# A helical minibinder against ribosomal protein uS11c

Target, small ribosomal subunit protein uS11c: MAQTTRKSTIRKEKNSFTSGVVHIQSTFNNTIVTITNLTGDTISWASAGSSGFKGARKSTPFAAQTAAEKAALEALSTGMKTVEILVKGQGSGRETAIRAIEGAGFDIISIQDITSVPHNGCRPPKRRRV

Starting minibinder, 68 residues: GPSYEEKVREALEELRELRERLEAVGMTPKQERIFMRLLNAYEAGLLEEAESEEEKALVRERFERFRQ

Here is the predicted structure of the unmutated complex.
Amino acid sequence: MAQTTRKSTIRKEKNSFTSGVVHIQSTFNNTIVTITNLTGDTISWASAGSSGFKGARKSTPFAAQTAAEKAALEALSTGMKTVEILVKGQGSGRETAIRAIEGAGFDIISIQDITSVPHNGCRPPKRRRV
Amino acid sequence: GPSYEEKVREALEELRELRERLEAVGMTPKQERIFMRLLNAYEAGLLEEAESEEEKALVRERFERFRQ
Repeated sequence: MAQTTRKSTIRKEKNSFTSGVVHIQSTFNNTIVTITNLTGDTISWASAGSSGFKGARKSTPFAAQTAAEKAALEALSTGMKTVEILVKGQGSGRETAIRAIEGAGFDIISIQDITSVPHNGCRPPKRRRV
Repeated sequence: GPSYEEKVREALEELRELRERLEAVGMTPKQERIFMRLLNAYEAGLLEEAESEEEKALVRERFERFRQ
């Protein structure tokens, strides 16, 4: 009887290109969606303006959805499957862009708000000395 | 810059290439619907930029043909 050790070869996923980061930058005037790999290289991007919406129309939730969907489909076309989402800003398209990424079929690891706090917050006007 | 007709052709070529890449990795029915929404957005943008009824007719005809 030949002694054969059964080799369980489950190939571990080593491909960092199936994982990426979705950057959503949302202002009241525009929403930009950029998708990068784990090393920060841009894989795809779209903005509400680059998706054919101009002026006030680029600030609508529909324009934000279109930008997110375009960027997502481009990243999915490279074989990307798993993302984390980093969101910056409080624009009107913020939630719609997040939902569009979720609906595109990625496995989402996390959603993190990275909106910066201003260094010099609000200062009151100079006060009179008494 | 490129003619309007060339811009339309380039947009449709971009969409065709994206569709082919998506199909190669497995396009779900939901992703097909999203792709069709993106196609409609491209058409709407080109129609908004069109300067004549002839250009609008070109866009509508080319996008209809793409959908078939």

The site centers on a target helix running through T66, E69, K70, L73, E74, L76 and S77. Its leucines form a hydrophobic patch, with charged residues on one side and S77 on the other. A neighboring target segment, E102 to G105, borders the patch.

In the starting design, binder helix 1 lays L18 and L22 over the patch, while its R21 hydrogen-bonds to target S77. Binder helix 2 surrounds target L73 with Q31, I34 and F35. Farther along, binder R37 forms a salt bridge with target E69, and binder L38 and Y42 meet target K70.

All structures and binding outcomes here come from computation, and none from measurement. Each round changes the binder and is compared with the parent sequence, the best design up to that point.

## Helix 1 and the target's S77 edge

In round 1, incorporating L18K+V25L is predicted to reduce affinity sharply. Binder L18 lies against target L73 and E74 in the parent sequence, whereas binder V25 only grazes the edge of the site. The variant yields no reliable bound structure, so its contacts are unknown. A charge placed against the leucine patch is a plausible cause, but the two changes cannot be separated.

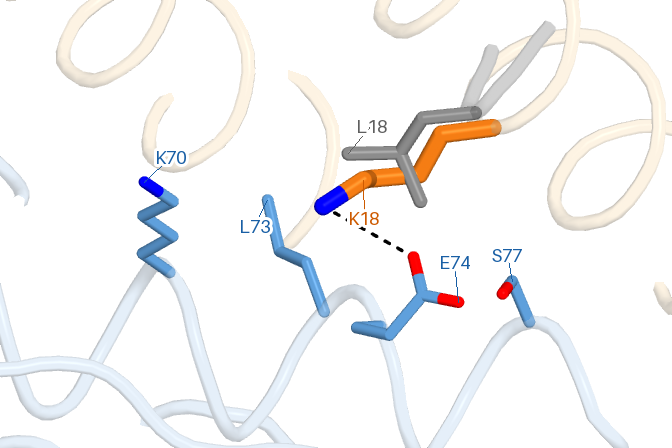
L18K beside target K70, L73, E74 and S77, with the old side chain in gray, the new one in orange and target residues in blue. These views use one predicted model apiece and draw its polar contacts as dashes; the description keeps to bonds found in a majority of the models.

In round 2, the R21K+V25M change is predicted to be about neutral for binding and is not kept. Binder K21 lacks the arginine's hydrogen bond to target S77, while binder M25 settles against that serine. Elsewhere, binder A41 gains contact with target F62 and T66, but binder L22 leaves target L76 and binder Q31 loses its hydrogen bond to the target A104 backbone. The gains and losses may offset each other.

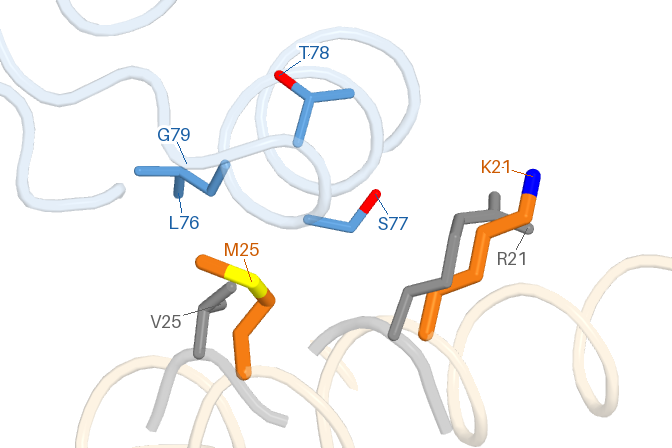
R21K+V25M with target L76, S77, T78 and G79.

The bottom line on R21H, in round 3, is much poorer predicted binding. Arginine both rests against target S77 and hydrogen-bonds to it, whereas the shorter histidine hardly reaches it. Binder V25 moves into closer contact with the serine, apparently without compensating. This isolated change suggests that the arginine's reach and hydrogen bond matter.

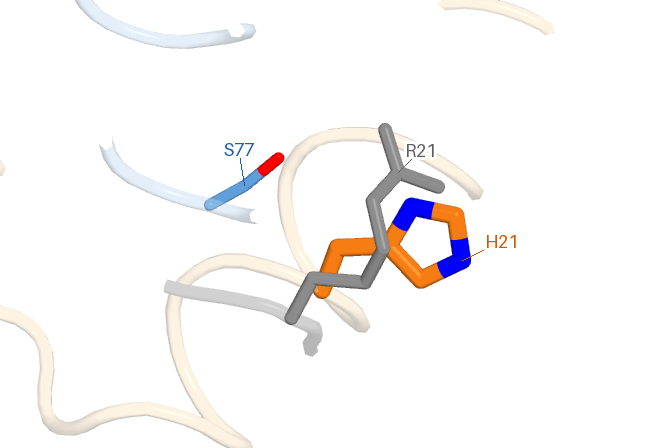
R21H next to target S77.

In round 4, the modelled effect of V25W on affinity is detrimental. Where valine skims the surface, tryptophan covers target S77, T78 and G79 and hydrogen-bonds to the S77 backbone. These added contacts do not explain the loss, and they show that a larger footprint need not make a better design.

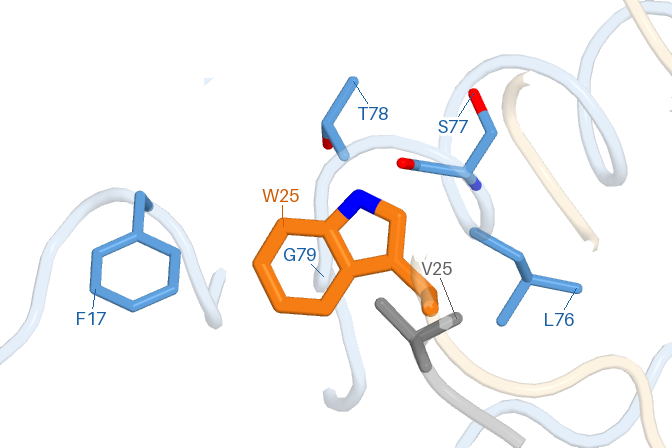
V25W with target F17 and L76 through G79.

Round 5, L22V, reads as a probable loss in predicted affinity. Binder L22 spans target L73, L76 and S77, but valine retains only L73. Both side chains are hydrophobic, so the likely shortcoming is length: valine cannot reach across the patch.

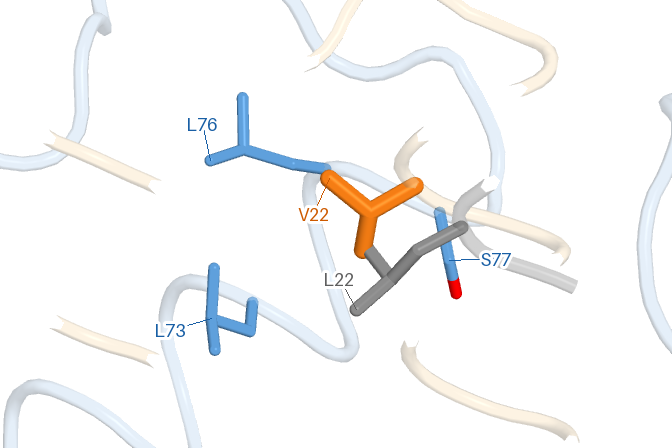
L22V facing target L73, L76 and S77.

## The L73 patch and its surroundings

In round 6, incorporating I34K is expected to reduce affinity greatly. Binder I34 sits among target E69, L73 and A104. Lysine instead touches target L73 and G103 and forms no salt bridge with E69. The binder shifts, bringing its A41 against target F62. A long, charged side chain appears ill suited to this partly hydrophobic spot.

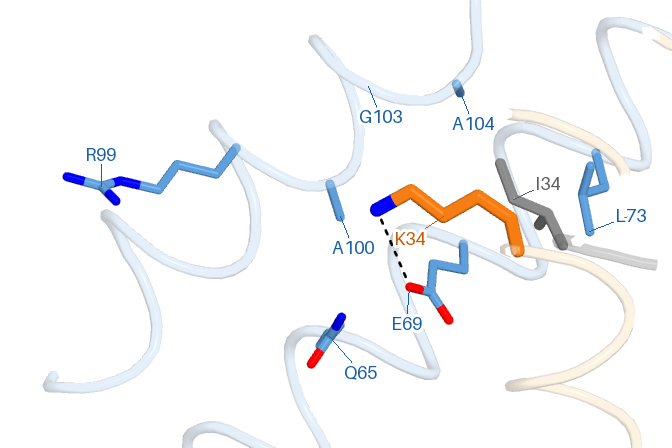
I34K among target residues including E69, L73, G103 and A104.

The L22Q change of round 7 badly hurts predicted binding. Glutamine stays against target L73 and hydrogen-bonds to its backbone and to target S77, but gives up the leucine's contact with target L76. The binder repositions, gaining contact with target F62 and T66 while its Q31 loses the bond to the target A104 backbone. New hydrogen bonds seem a poor substitute for nonpolar coverage here.

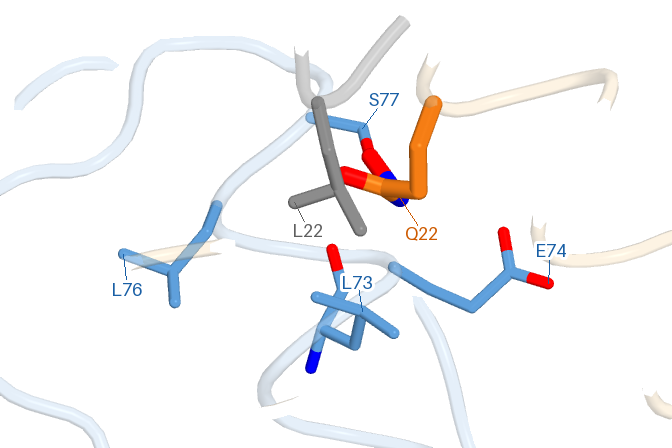
L22Q with target L73, E74, L76 and S77.

For V59A, in round 8, the bottom line is improved predicted binding. The position lies on binder helix 3, and neither side chain makes lasting contact with the target. Binder V25 now rests against target S77, so the smaller residue may act indirectly through the arrangement of the helices, although the contacts establish no mechanism. V59A enters the parent sequence.

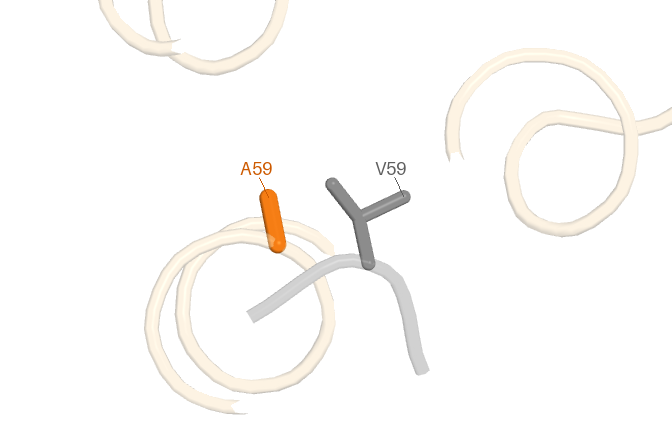
V59A, with no target residue near enough to be drawn.

In round 9, K30R has essentially no expected effect on affinity. On binder helix 2, K30 just brushes target G103. Arginine extends along target E102 through G105, but just as loosely, consistent with one positive residue replacing another at the rim. The parent sequence keeps K30.

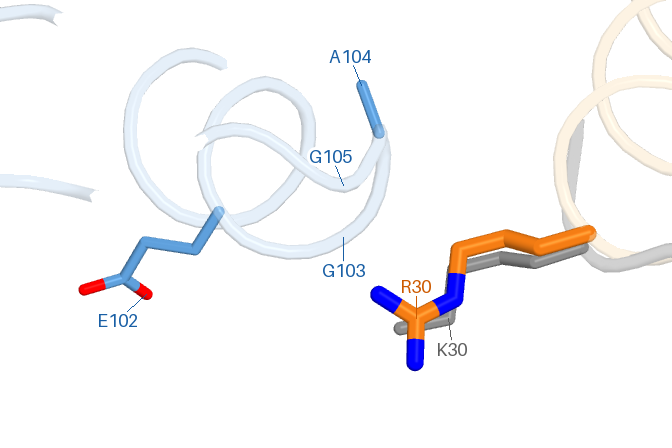
K30R alongside target E102, G103, A104 and G105.

## Both helices along target L73 to S77

Round 10, L18N+Q31N, probably brings a large loss in predicted affinity. In the parent sequence, binder L18 covers target L73 and E74, and binder Q31 lies against target L73 and L76. With both asparagines, the binder cannot be placed with confidence. Short polar residues may leave the patch poorly covered, though neither change is tested alone.

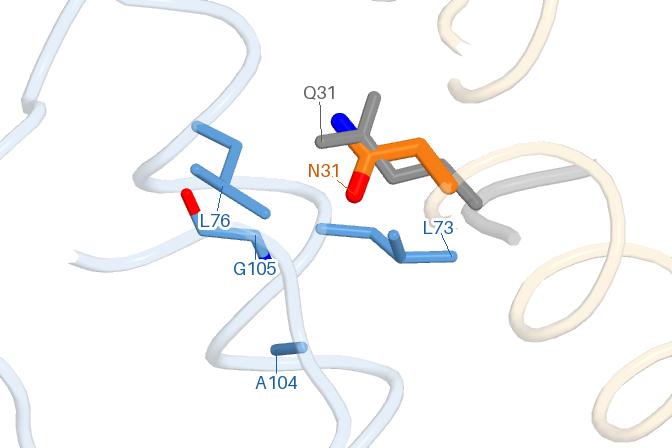
Q31N with target L73, L76, A104 and G105.

Incorporating Q31F in round 11 is predicted to reduce affinity steeply. Phenylalanine keeps the glutamine's contact with target L76 but not with L73. Binder L22 also loses target L76, while binder Y42 picks up target S51. The rigid ring may disturb the way the two binder helices share the patch.

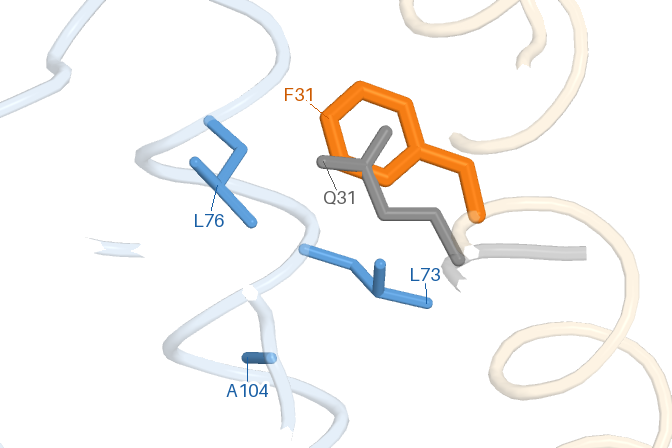
Q31F near target L73, L76 and A104.

In round 12, the R21A+L38I change severely hurts modelled binding. Alanine removes the hydrogen bond to target S77. Binder I38 touches target E69 and L73 as well as the leucine's partner, K70. Binder E14 and Y42 also gain contacts, but binder L22 and Q31 lose target L76, and binder F35 loses target L73. The result agrees with R21H, although a contribution from L38I cannot be excluded.

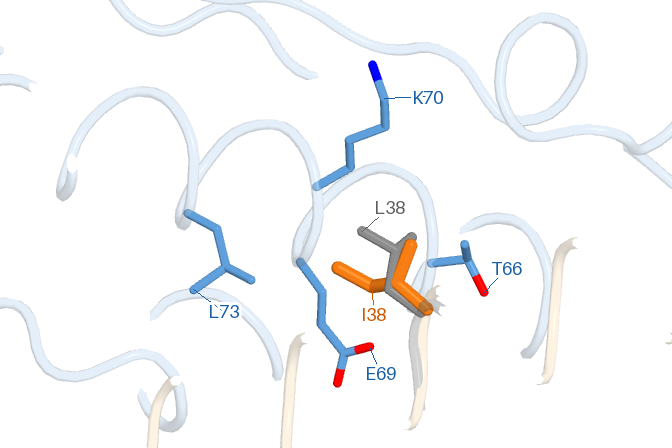
L38I with target T66, E69, K70 and L73.

The net result of V25N, in round 13, is far poorer predicted binding. Asparagine trades the valine's packing against target S77 for a hydrogen bond to its backbone, and binder L22 and Q31 both part from target L76. As with V25W, bonding to this backbone brings no overall benefit. Here, reduced coverage of the patch may add to the cost.

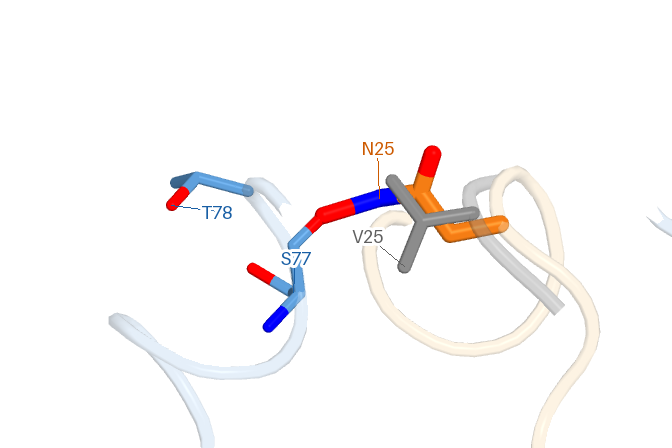
V25N near target S77 and T78, with the old binder superimposed on the new pose.

## Helix 2 and its neighboring helices

In round 14, the computed effect of I34T on affinity is beneficial. Threonine keeps the isoleucine's contacts with target E69, L73 and A104, so packing partners alone do not explain the gain. It is similarly branched but smaller and bears a hydroxyl, which may suit the boundary between charged and nonpolar surface better than isoleucine or the long lysine. I34T is carried forward with V59A.

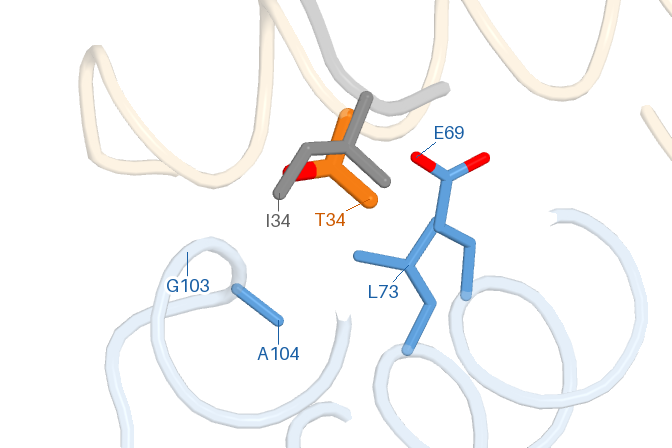
I34T among target E69, L73, G103 and A104.

Round 15, K56R, probably makes no real difference to predicted affinity. Neither residue at this helix 3 position engages the target consistently, and the charge is conserved. Binder R37 gains packing against target E69 without evident benefit, and the change is not retained.

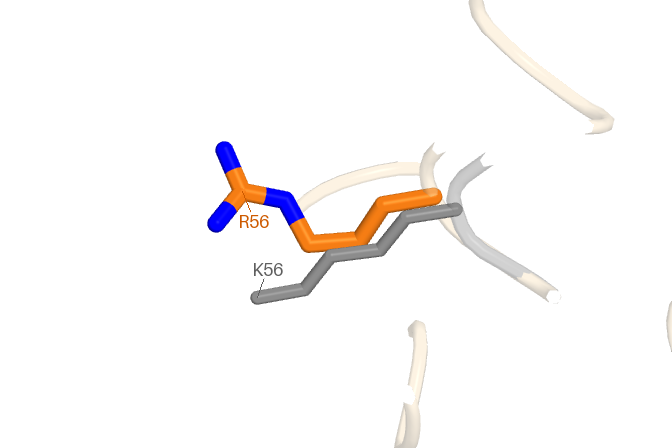
K56R, with no target residue within drawing distance.

In round 16, incorporating Q31W+F35W is expected to reduce affinity. Binder position 31 still meets target L76, and position 35 still meets target L73. The bulky rings thus reach no new partners. Crowding is possible, but the contacts neither explain the decline nor assign it to one change.

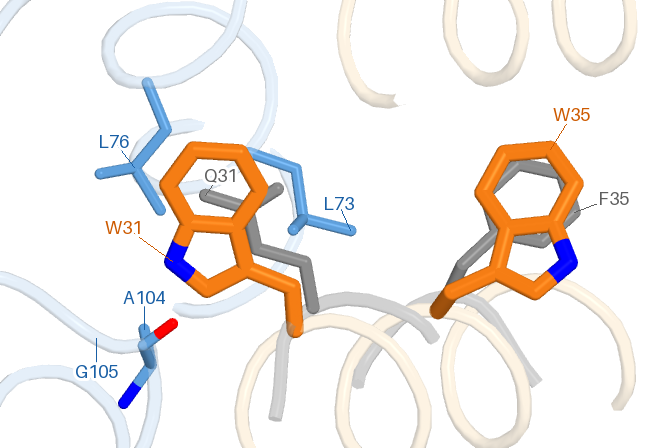
Q31W+F35W with target L73, L76, A104 and G105.

The R21T change of round 17 strongly hurts predicted binding. Threonine touches target S77 but, despite its hydroxyl, does not reproduce the arginine's hydrogen bond. Together with R21H, this suggests that a polar residue near the serine is insufficient without suitable reach and geometry.

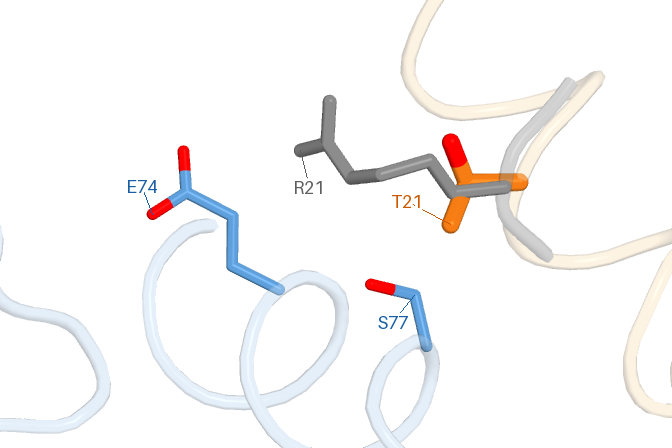
R21T beside target E74 and S77.

The bottom line on K30R+Q31M, in round 18, is improved predicted binding. Binder R30 keeps the contact that K30 now makes with target G105 and adds a hydrogen bond to the target E102 backbone. Binder M31 meets target L76 as glutamine does, but with a nonpolar chain that is more adaptable than an aromatic ring. K30R alone is neutral in round 9, which hints at a role for methionine, but that parent sequence lacks I34T and Q31M is never isolated. Both changes are carried forward.

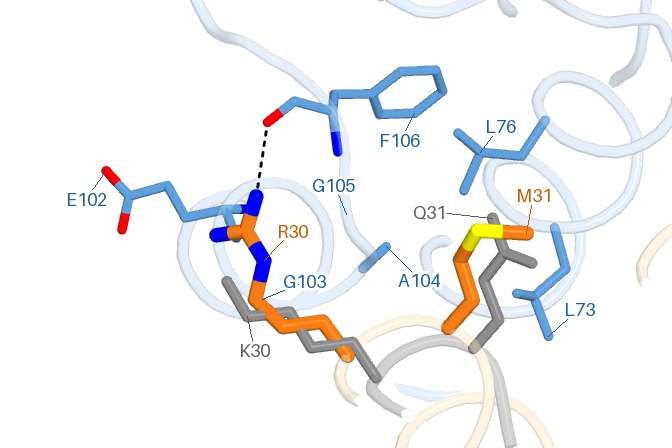
K30R+Q31M with target L73, L76 and E102 through F106.

In round 19, the predicted effect of L22K on affinity is highly detrimental. Lysine forms a salt bridge with target E74 and a hydrogen bond to target S77, yet abandons target L76. The binder shifts, and its M31 and R37 find new contacts, while its L18 loses target E74 and its V25 loses target S77. Valine, glutamine and lysine at position 22 all forfeit target L76, pointing to that contact as a reason leucine is preferred.

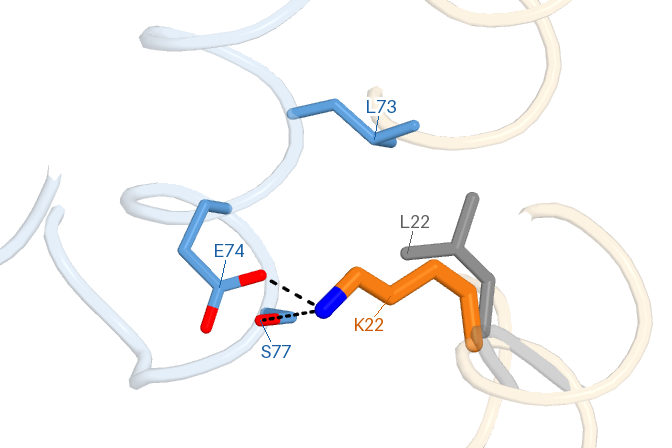
L22K near target L73, E74 and S77, with the old binder superimposed on the new pose.

## The interface as a whole

The best design carries K30R+Q31M+I34T+V59A. It is predicted to bind far better than the starting design, and its interface is modelled with confidence.

Final sequence: GPSYEEKVREALEELRELRERLEAVGMTPRMERTFMRLLNAYEAGLLEEAESEEEKALARERFERFRQ

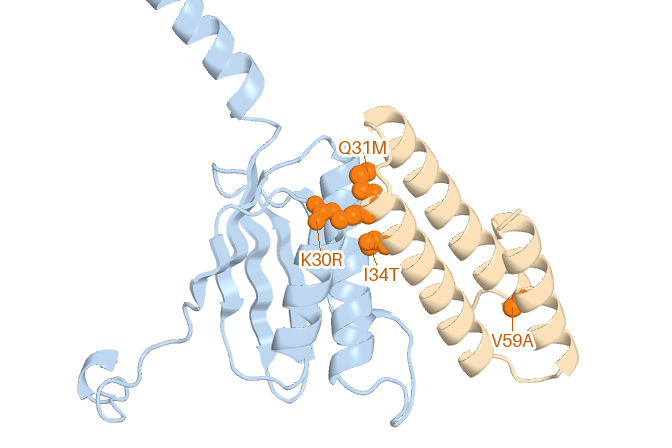
The final complex, with the target in pale blue, the binder in pale orange and side chains that differ from the start as orange spheres.

The predictions favor nonpolar coverage of target L73 and L76, supplied by binder L18, L22, M31 and F35. The evidence is clearest for leucine at 22, where shorter, polar and charged replacements all fare worse. Support for L18 comes only from paired changes. Position 31 accommodates flexible methionine, whereas designs with an aromatic ring there lose ground.

Around the patch, the predictions favor well-placed polar groups. Binder R21 hydrogen-bonds to target S77, and its only tolerated replacement is lysine accompanied by V25M. Position 34 prefers small, neutral threonine, which in the final complex hydrogen-bonds to the target G103 backbone, beside the bond from binder R30 to target E102. Binder R37 pairs with target E69, and binder E14, L38 and Y42 engage target K70, though none of these is tested individually. Away from the interface, alanine is favored over valine at binder position 59.

The models argue against lysine at binder position 22 or 34, short residues at 21, and tryptophan or asparagine in place of V25. Above all, they disfavor gaining a hydrogen bond or salt bridge at the price of uncovering target L76.